# Nanobody variants against a Methanoregula tetratricopeptide repeat protein

The target, a tetratricopeptide repeat protein from Methanoregula sp. (possibly one domain of it): MTQIIKNGGIPLEAQYMYHHALYLSMLGRKEEALNDFQRAIVIAPRFCEALNAMGNCLDELERYDEAVRKFDKLIEIDPNHTEARIKRETILKKISFSGKAPADPVKRHRIS

The starting nanobody: EVQLVESGGGLVQAGGSLRLSCVASGIILSKHLIAWYRQPPGNERDWVATIYRDSTLYADSVKGRFTVSRDNAKNTLYLQMNSLEPEDTATYYCWDMRNSIWGQGTLVTVSS

Predicted structure:
Amino acid sequence: MTQIIKNGGIPLEAQYMYHHALYLSMLGRKEEALNDFQRAIVIAPRFCEALNAMGNCLDELERYDEAVRKFDKLIEIDPNHTEARIKRETILKKISFSGKAPADPVKRHRIS
Amino acid sequence: EVQLVESGGGLVQAGGSLRLSCVASGIILSKHLIAWYRQPPGNERDWVATIYRDSTLYADSVKGRFTVSRDNAKNTLYLQMNSLEPEDTATYYCWDMRNSIWGQGTLVTVSS
Repeated sequence: MTQIIKNGGIPLEAQYMYHHALYLSMLGRKEEALNDFQRAIVIAPRFCEALNAMGNCLDELERYDEAVRKFDKLIEIDPNHTEARIKRETILKKISFSGKAPADPVKRHRIS
Repeated sequence: EVQLVESGGGLVQAGGSLRLSCVASGIILSKHLIAWYRQPPGNERDWVATIYRDSTLYADSVKGRFTVSRDNAKNTLYLQMNSLEPEDTATYYCWDMRNSIWGQGTLVTVSS
């Protein structure tokens, strides 16, 4: 069965995952929200709204390296995305200031 | 193995200029957040400048006098320091955030 694609060609399944993740995030269940955002991005790798929301969620969890990478992908897709560029710059400042003192390695961070 | 090696430090008169280099191996510099820090004698390390993709950031104390740049072909980061002041005297380090690796540092001494 062919699904009707809305919102710039994003499959409905990805849209459901995205909206469910937003709901979980609103409830404070940030790690579960990230899982659903990730599933939405697996289905639709260019889903800018999901990338943006995931980046914001990661920033709130202070997982800055991961957040920067989500905004990187968003900026790659939409180079003129003002919010993503501002968010990335703000996070870069947070990283730079925190590096003044010894910090834990980013080994736990999953970079692909 | 990941390694960062700073060079270019030395003795310079106030008002002078100096260019520091940070050569990287084991990583591709253009894909990493790399920063310059400095540690004045007897003091804490202070952030100086950060470069990430198309973003550059500077501490207020060096803005307008220092410029960070990258030569991707040589996998090398530069710090151009102009209008040097005695307060700029420090050991200068480059730092790779992803691996939490510091170089061994290069000493800059600015005499009055």

The site is a helical surface with a loop from target G99 to P102. Target V68, L92 and I95 offer hydrophobic packing, flanked by acidic D65, D72 and E89 and basic R85 and R88. The nanobody meets the helices largely through CDR2, while CDR3 and the framework cover target I95, S96 and the loop.

All structures and binding effects described here come from computation, not from measurement. Numbering is sequential along each chain, not an antibody scheme. Every change is in the nanobody, and each variant is built on and compared with the best design so far, called the template.

1. L57→I changes a CDR2 leucine that rests against target L92 and K93. The variant ranks worse and has no reliable pose. Isoleucine is just as hydrophobic but branches nearer the backbone, so shape probably matters here.

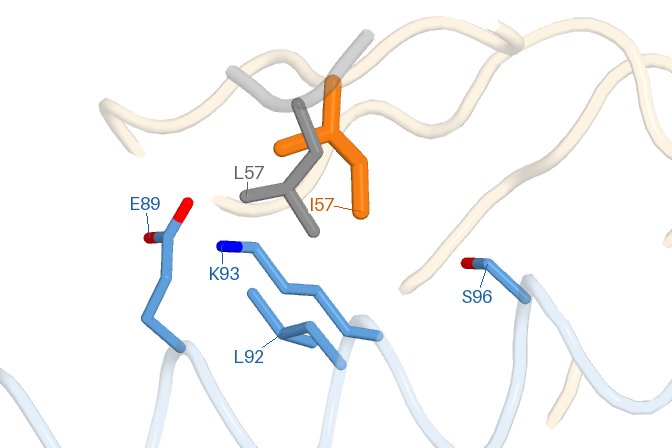
L57→I near target E89, L92, K93 and S96, with the old side chain gray, the new one orange and target residues blue. Only one of the repeated predictions is pictured each time, with dashes for its possible hydrogen bonds; some don't hold up in repeat predictions, and the text doesn't count them.

2. R98→T replaces a CDR3 arginine with no steady target contact. Computed binding is about level, and the template stays. Threonine makes no steady contact either, suggesting that the arginine adds little. Elsewhere, binder S55 gains packing on target E89, while binder W95 and M97 lose target I95 and D65, respectively.

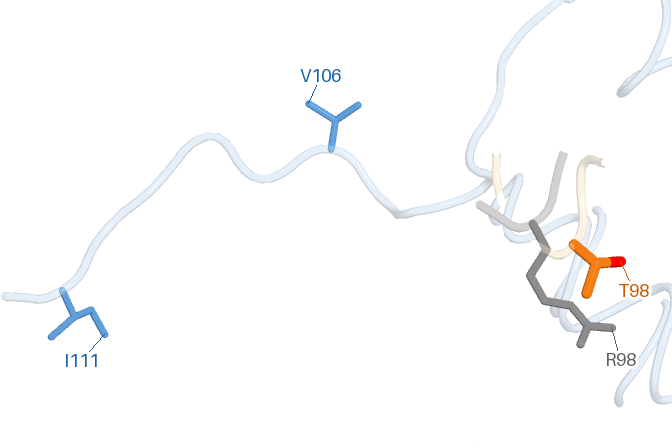
R98→T with target V106 and I111.

3. K31→E in CDR1 comes with M97→Y and S100→N in CDR3. K31 has no steady contact, M97 packs on target D65 and I95, and S100 grazes target A103 and P105. Computed binding goes up, and this becomes the template. Y97 keeps methionine's partners, while E31 and N100 hold no steady contact. The pose shifts, costing the packing of binder L33 on target L92 and binder Y52 on target D72, and binder D54's salt bridge to target R85. Tyrosine's broad ring may help, but this variant cannot apportion credit.

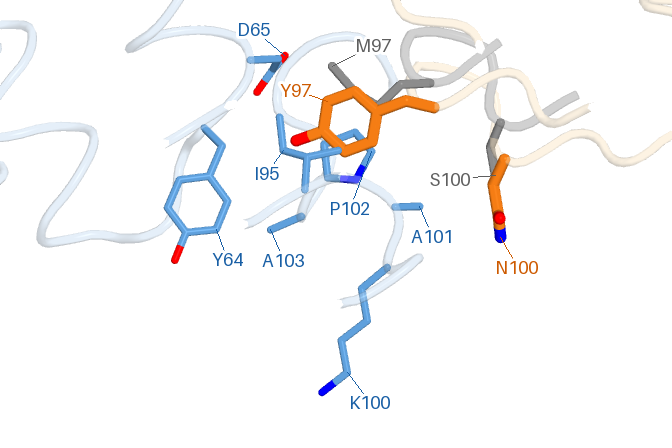
M97→Y and S100→N with target D65, I95 and K100 to A103.

4. W95→V and N100→I both alter CDR3, where W95 lies against target I95 and G99 and N100 has no steady partner. The pair scores far below the template, with no dependable pose. Losing the large indole is the likelier cause, though the changes are not separated.

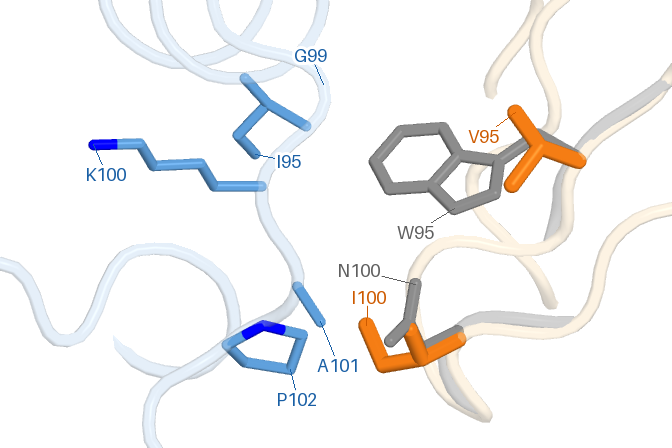
W95→V and N100→I overlaid on the earlier pose, with target I95 and G99 to P102.

5. W95→L alone replaces the tryptophan covering target I95 and G99. This is predicted to weaken binding greatly, and the complex cannot be modelled with confidence. Hydrophobicity is apparently not enough. Glycine leaves the target backbone exposed, and a wide, flat ring probably covers it better than leucine can.

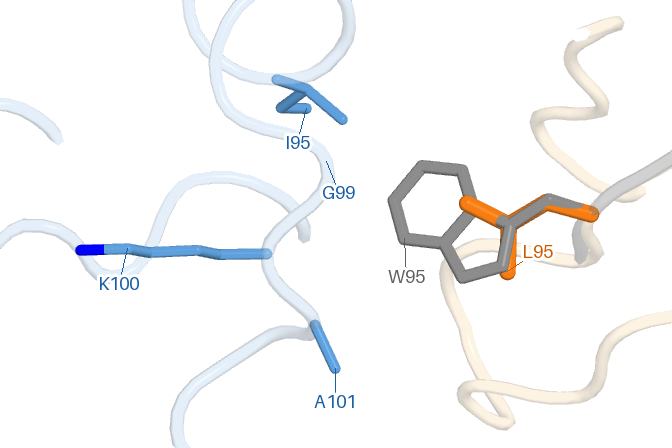
W95→L overlaid on the earlier pose, with target I95 and G99 to A101.

6. Y52→E and R53→H change neighbours in CDR2. Y52 packs on target V68, R88 and L92 and hydrogen-bonds to target D72, while R53 forms salt bridges with target D72 and E76. The variant is far inferior by the score, and its pose is uncertain. Glutamate would remove the ring and put negative charge near target D72, plausibly a poor match.

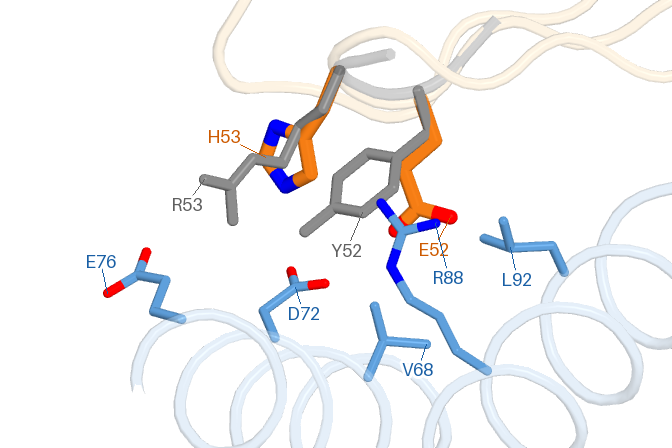
Y52→E and R53→H overlaid on the earlier pose, with target V68, D72, E76, R88 and L92.

7. I34→M in CDR1 and R98→Q in CDR3 replace residues without steady target contacts. Computed binding goes up sharply, and both are carried forward. M34 still has no steady partner, and Q98 only brushes target P102. However, binder Y52 regains packing on target D72, and binder D54 forms salt bridges with target R85 and R88. The benefit may be indirect, through better seating of CDR2, and cannot be assigned to either change.

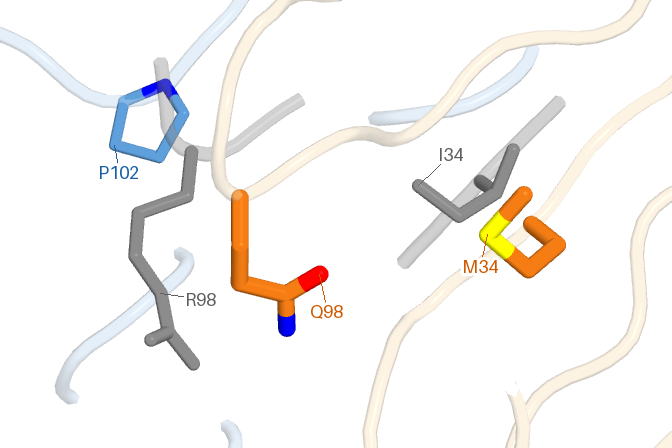
I34→M and R98→Q with target P102.

8. Y52→L and R53→K replace the tyrosine spanning target V68, D72, R88 and L92 and the arginine paired with target D72. The result ranks far worse, without a trustworthy pose. Lysine preserves the charge, so suspicion falls mainly on leucine, which has neither ring nor hydroxyl.

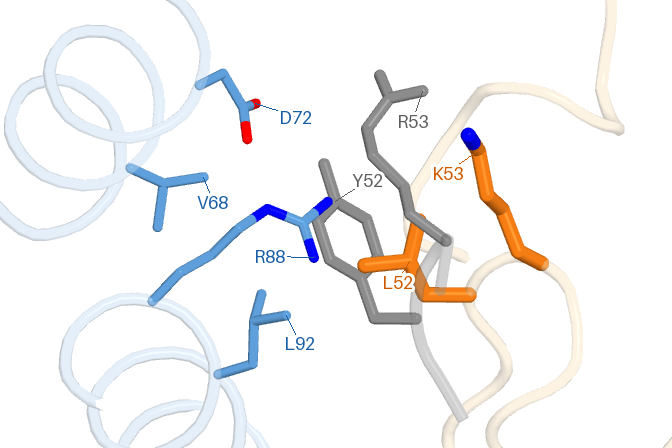
Y52→L and R53→K with target V68, D72, R88 and L92.

9. Y52→F removes the hydroxyl that bonds to target D72, and L57→V shortens a side chain now touching target E89, L92 and K93. Computed binding goes down steeply, and no reliable pose emerges. The lost hydrogen bond may matter, but valine also branches like the isoleucine of variant 1, so either change could be responsible.

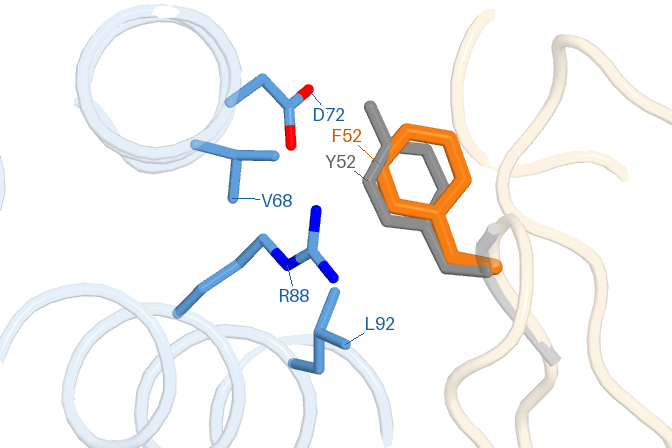
Y52→F overlaid on the earlier pose, with target V68, D72, R88 and L92.

10. T50→D, R53→H and W95→N arrive together. T50, in CDR2, hydrogen-bonds to target S96, R53 pairs with target D72, and W95 covers target I95, G99 and K100. The variant scores far below the template and cannot be placed confidently. Given variant 5, losing tryptophan may suffice, so little can be concluded about the other changes.

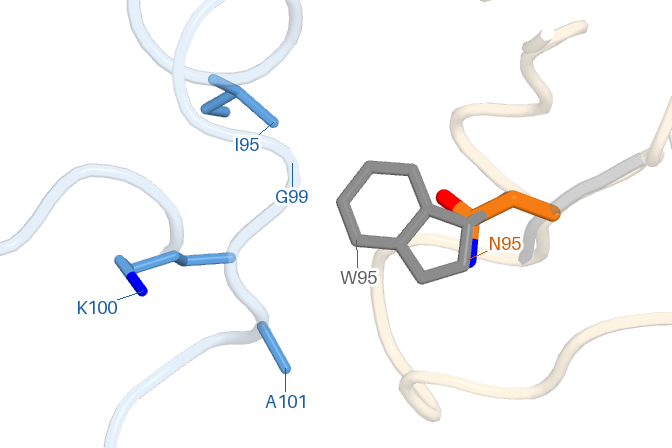
W95→N overlaid on the earlier pose, with target I95 and G99 to A101.

11. R53→N replaces an arginine that pairs with target D72 but sits near the like-charged target R88, and Q98→Y replaces a glutamine grazing target P102. The ranking is about unchanged, so the template stays. N53 only skims target D72 and R88, and Y98 lightly touches target D65, P102 and R110. The salt bridge appears dispensable, perhaps because repulsion leaves with it, although Y98 could be compensating.

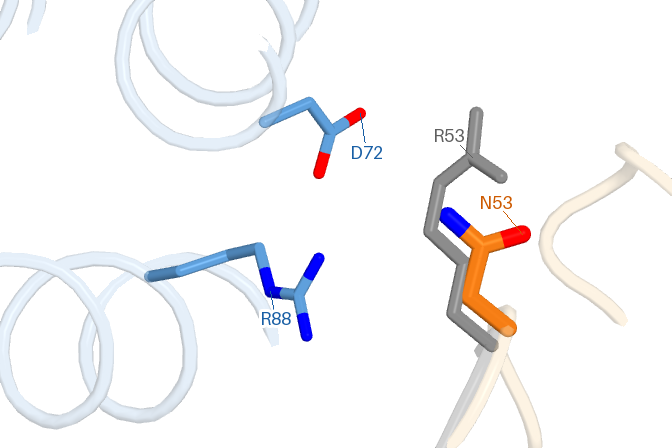
R53→N with target D72 and R88.

12. Y52→R and W95→E put charges in place of two rings, the first on target V68, D72, R88 and L92, the second on target I95, G99 and K100. They are predicted to weaken binding severely, and the pose is unresolved. Opposite charges are available on target D72 and K100, but pairing with them probably cannot replace aromatic packing.

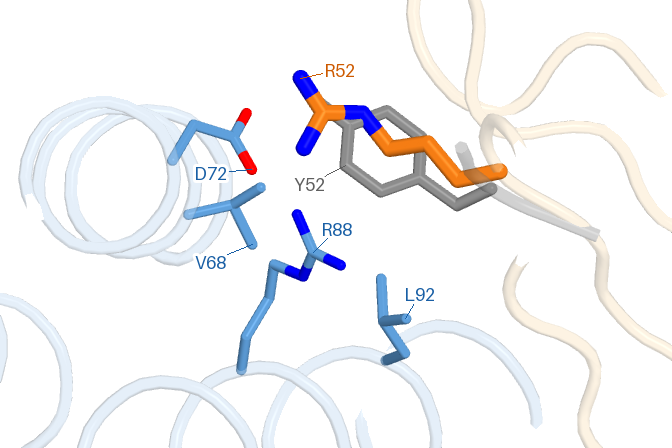
Y52→R overlaid on the earlier pose, with target V68, D72, R88 and L92.

13. T56→L changes a CDR2 threonine with no steady target contact. The variant is superior by the score and becomes the template. L56 has no steady partner either, so contacts do not explain the gain. An effect on the loop's conformation is one possibility.

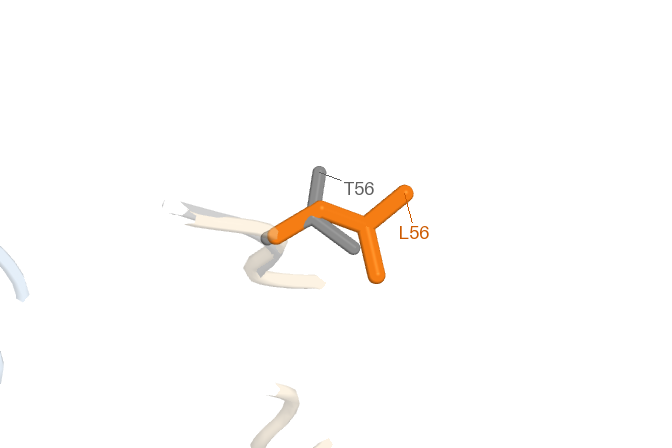
T56→L, with no target residue close enough to be drawn.

14. T50→H, L57→R and Y97→S alter separate contacts. T50 bonds to target S96, and L57 rests on target E89, L92 and K93. Y97 now hydrogen-bonds to the backbone of target D65 and packs on that residue and target I95, K100, A101 and P102. The variant ranks far worse, with no convincing pose. Crowding at position 50, charge near target K93 and the lost ring could each contribute.

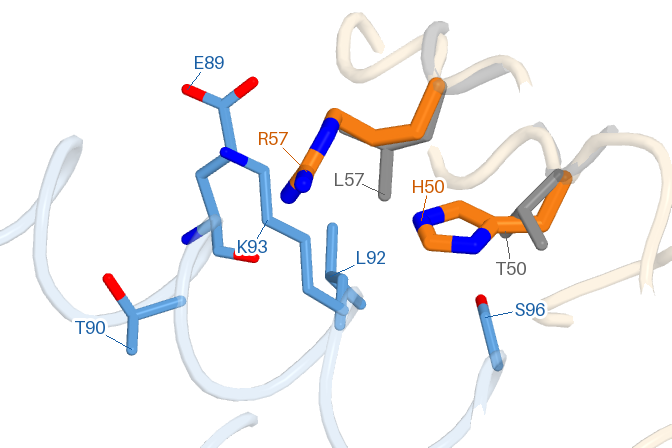
T50→H and L57→R overlaid on the earlier pose, with target E89, T90, L92, K93 and S96.

15. Y52→L and Y97→R replace the tyrosines bonded to target D72 and D65, while L56→T reverts a residue with no steady contact. Computed binding goes down heavily, and the pose is unreliable. The reversion undoes an earlier gain, but losing both rings probably costs more.

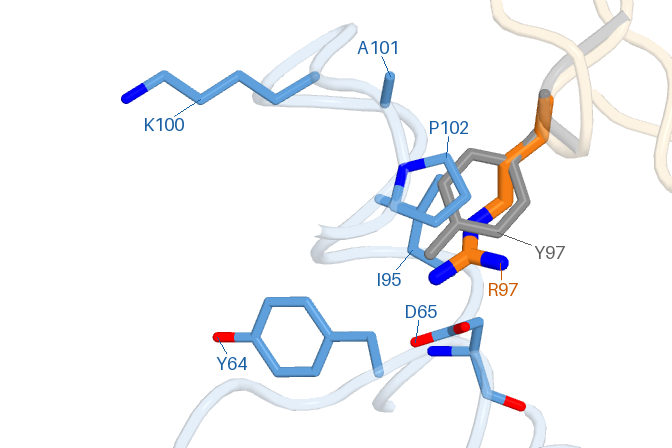
Y97→R overlaid on the earlier pose, with target Y64, D65, I95 and K100 to P102.

16. D54→S and S55→H change CDR2, where D54 forms salt bridges with target R85 and R88 and S55 brushes target R88 and L92. The pair is inferior by the score. S54 has no steady contact, while H55 bonds to target D72 and packs on target R88 and L92. The pose shifts: binder Y52 trades target D72 for D65, and binder L33 leaves target L92. Binder Y37 and R45 gain contacts with target G99 and A101, respectively. The new contacts apparently fail to repay the lost ones.

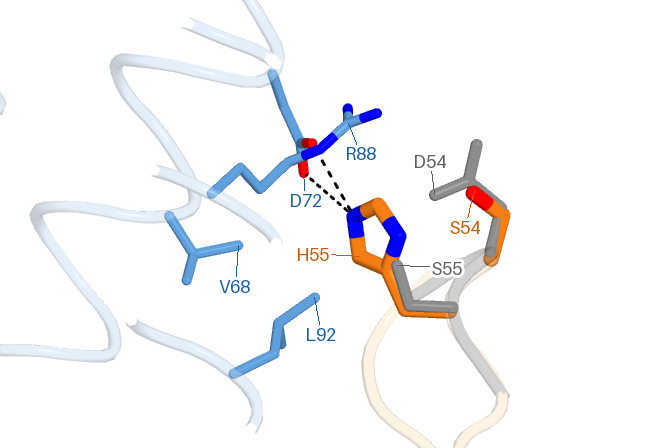
D54→S and S55→H, with the old binder overlaid on the new pose, near target V68, D72, R88 and L92.

17. Y97→M restores the starting residue in place of the tyrosine linking target D65, I95 and the loop. The variant scores far below the template. Methionine reaches only target I95 and A101, losing the backbone hydrogen bond and much of the packing. This single change shows that tyrosine matters in this template, probably because it offers both a ring and a hydroxyl.

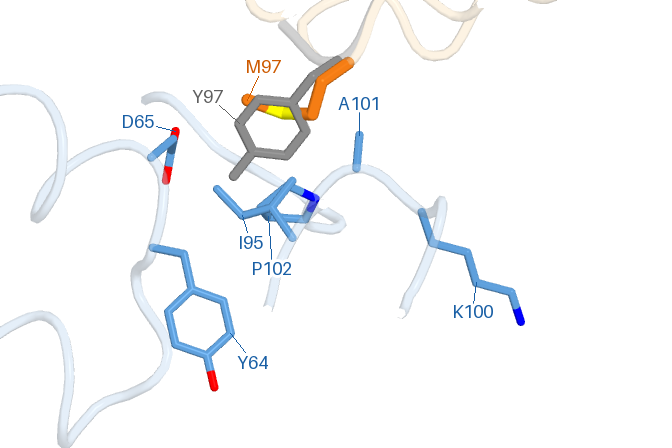
Y97→M with target Y64, D65, I95 and K100 to P102.

The best design is variant 13, carrying K31→E, I34→M, T56→L, M97→Y, R98→Q and S100→N. It ranks far better than the start, and its predicted interface is confident.

Its sequence: EVQLVESGGGLVQAGGSLRLSCVASGIILSEHLMAWYRQPPGNERDWVATIYRDSLLYADSVKGRFTVSRDNAKNTLYLQMNSLEPEDTATYYCWDYQNNIWGQGTLVTVSS

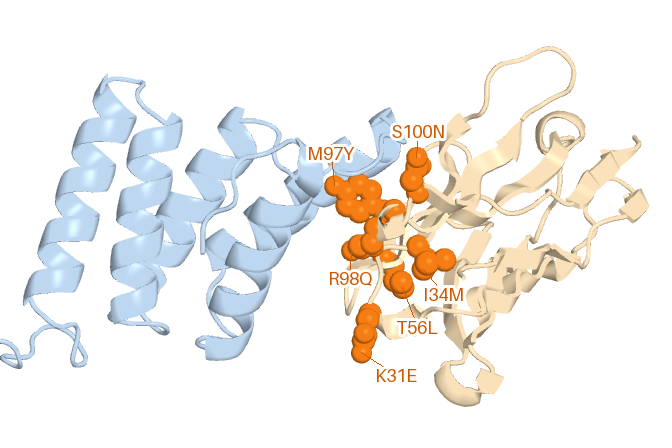
The final complex, with the target pale blue, the binder pale orange and side chains that differ from the start as orange spheres.

The predictions favor a binder that lays aromatic rings on this target, with polar groups at the edges. Single changes support tryptophan at binder position 95 over target I95 and G99, tyrosine at 97 between target D65 and the loop, and leucine at 57 against target L92 and K93. Combined changes also point to tyrosine at 52, bonded to target D72, and aspartate at 54, facing target R85 and R88. Binder L33, Y37, W47 and T50 complete the surface around target L92 to G99, though none is tested alone.

Binder positions 53 and 98 seem more tolerant. Leucine is favored at 56 and methionine at 34 paired with glutamine at 98, despite little direct contact. The predictions argue against shrinking or charging the key rings, branching near the backbone at position 57, and giving up the CDR2 polar network for new contacts in a shifted pose.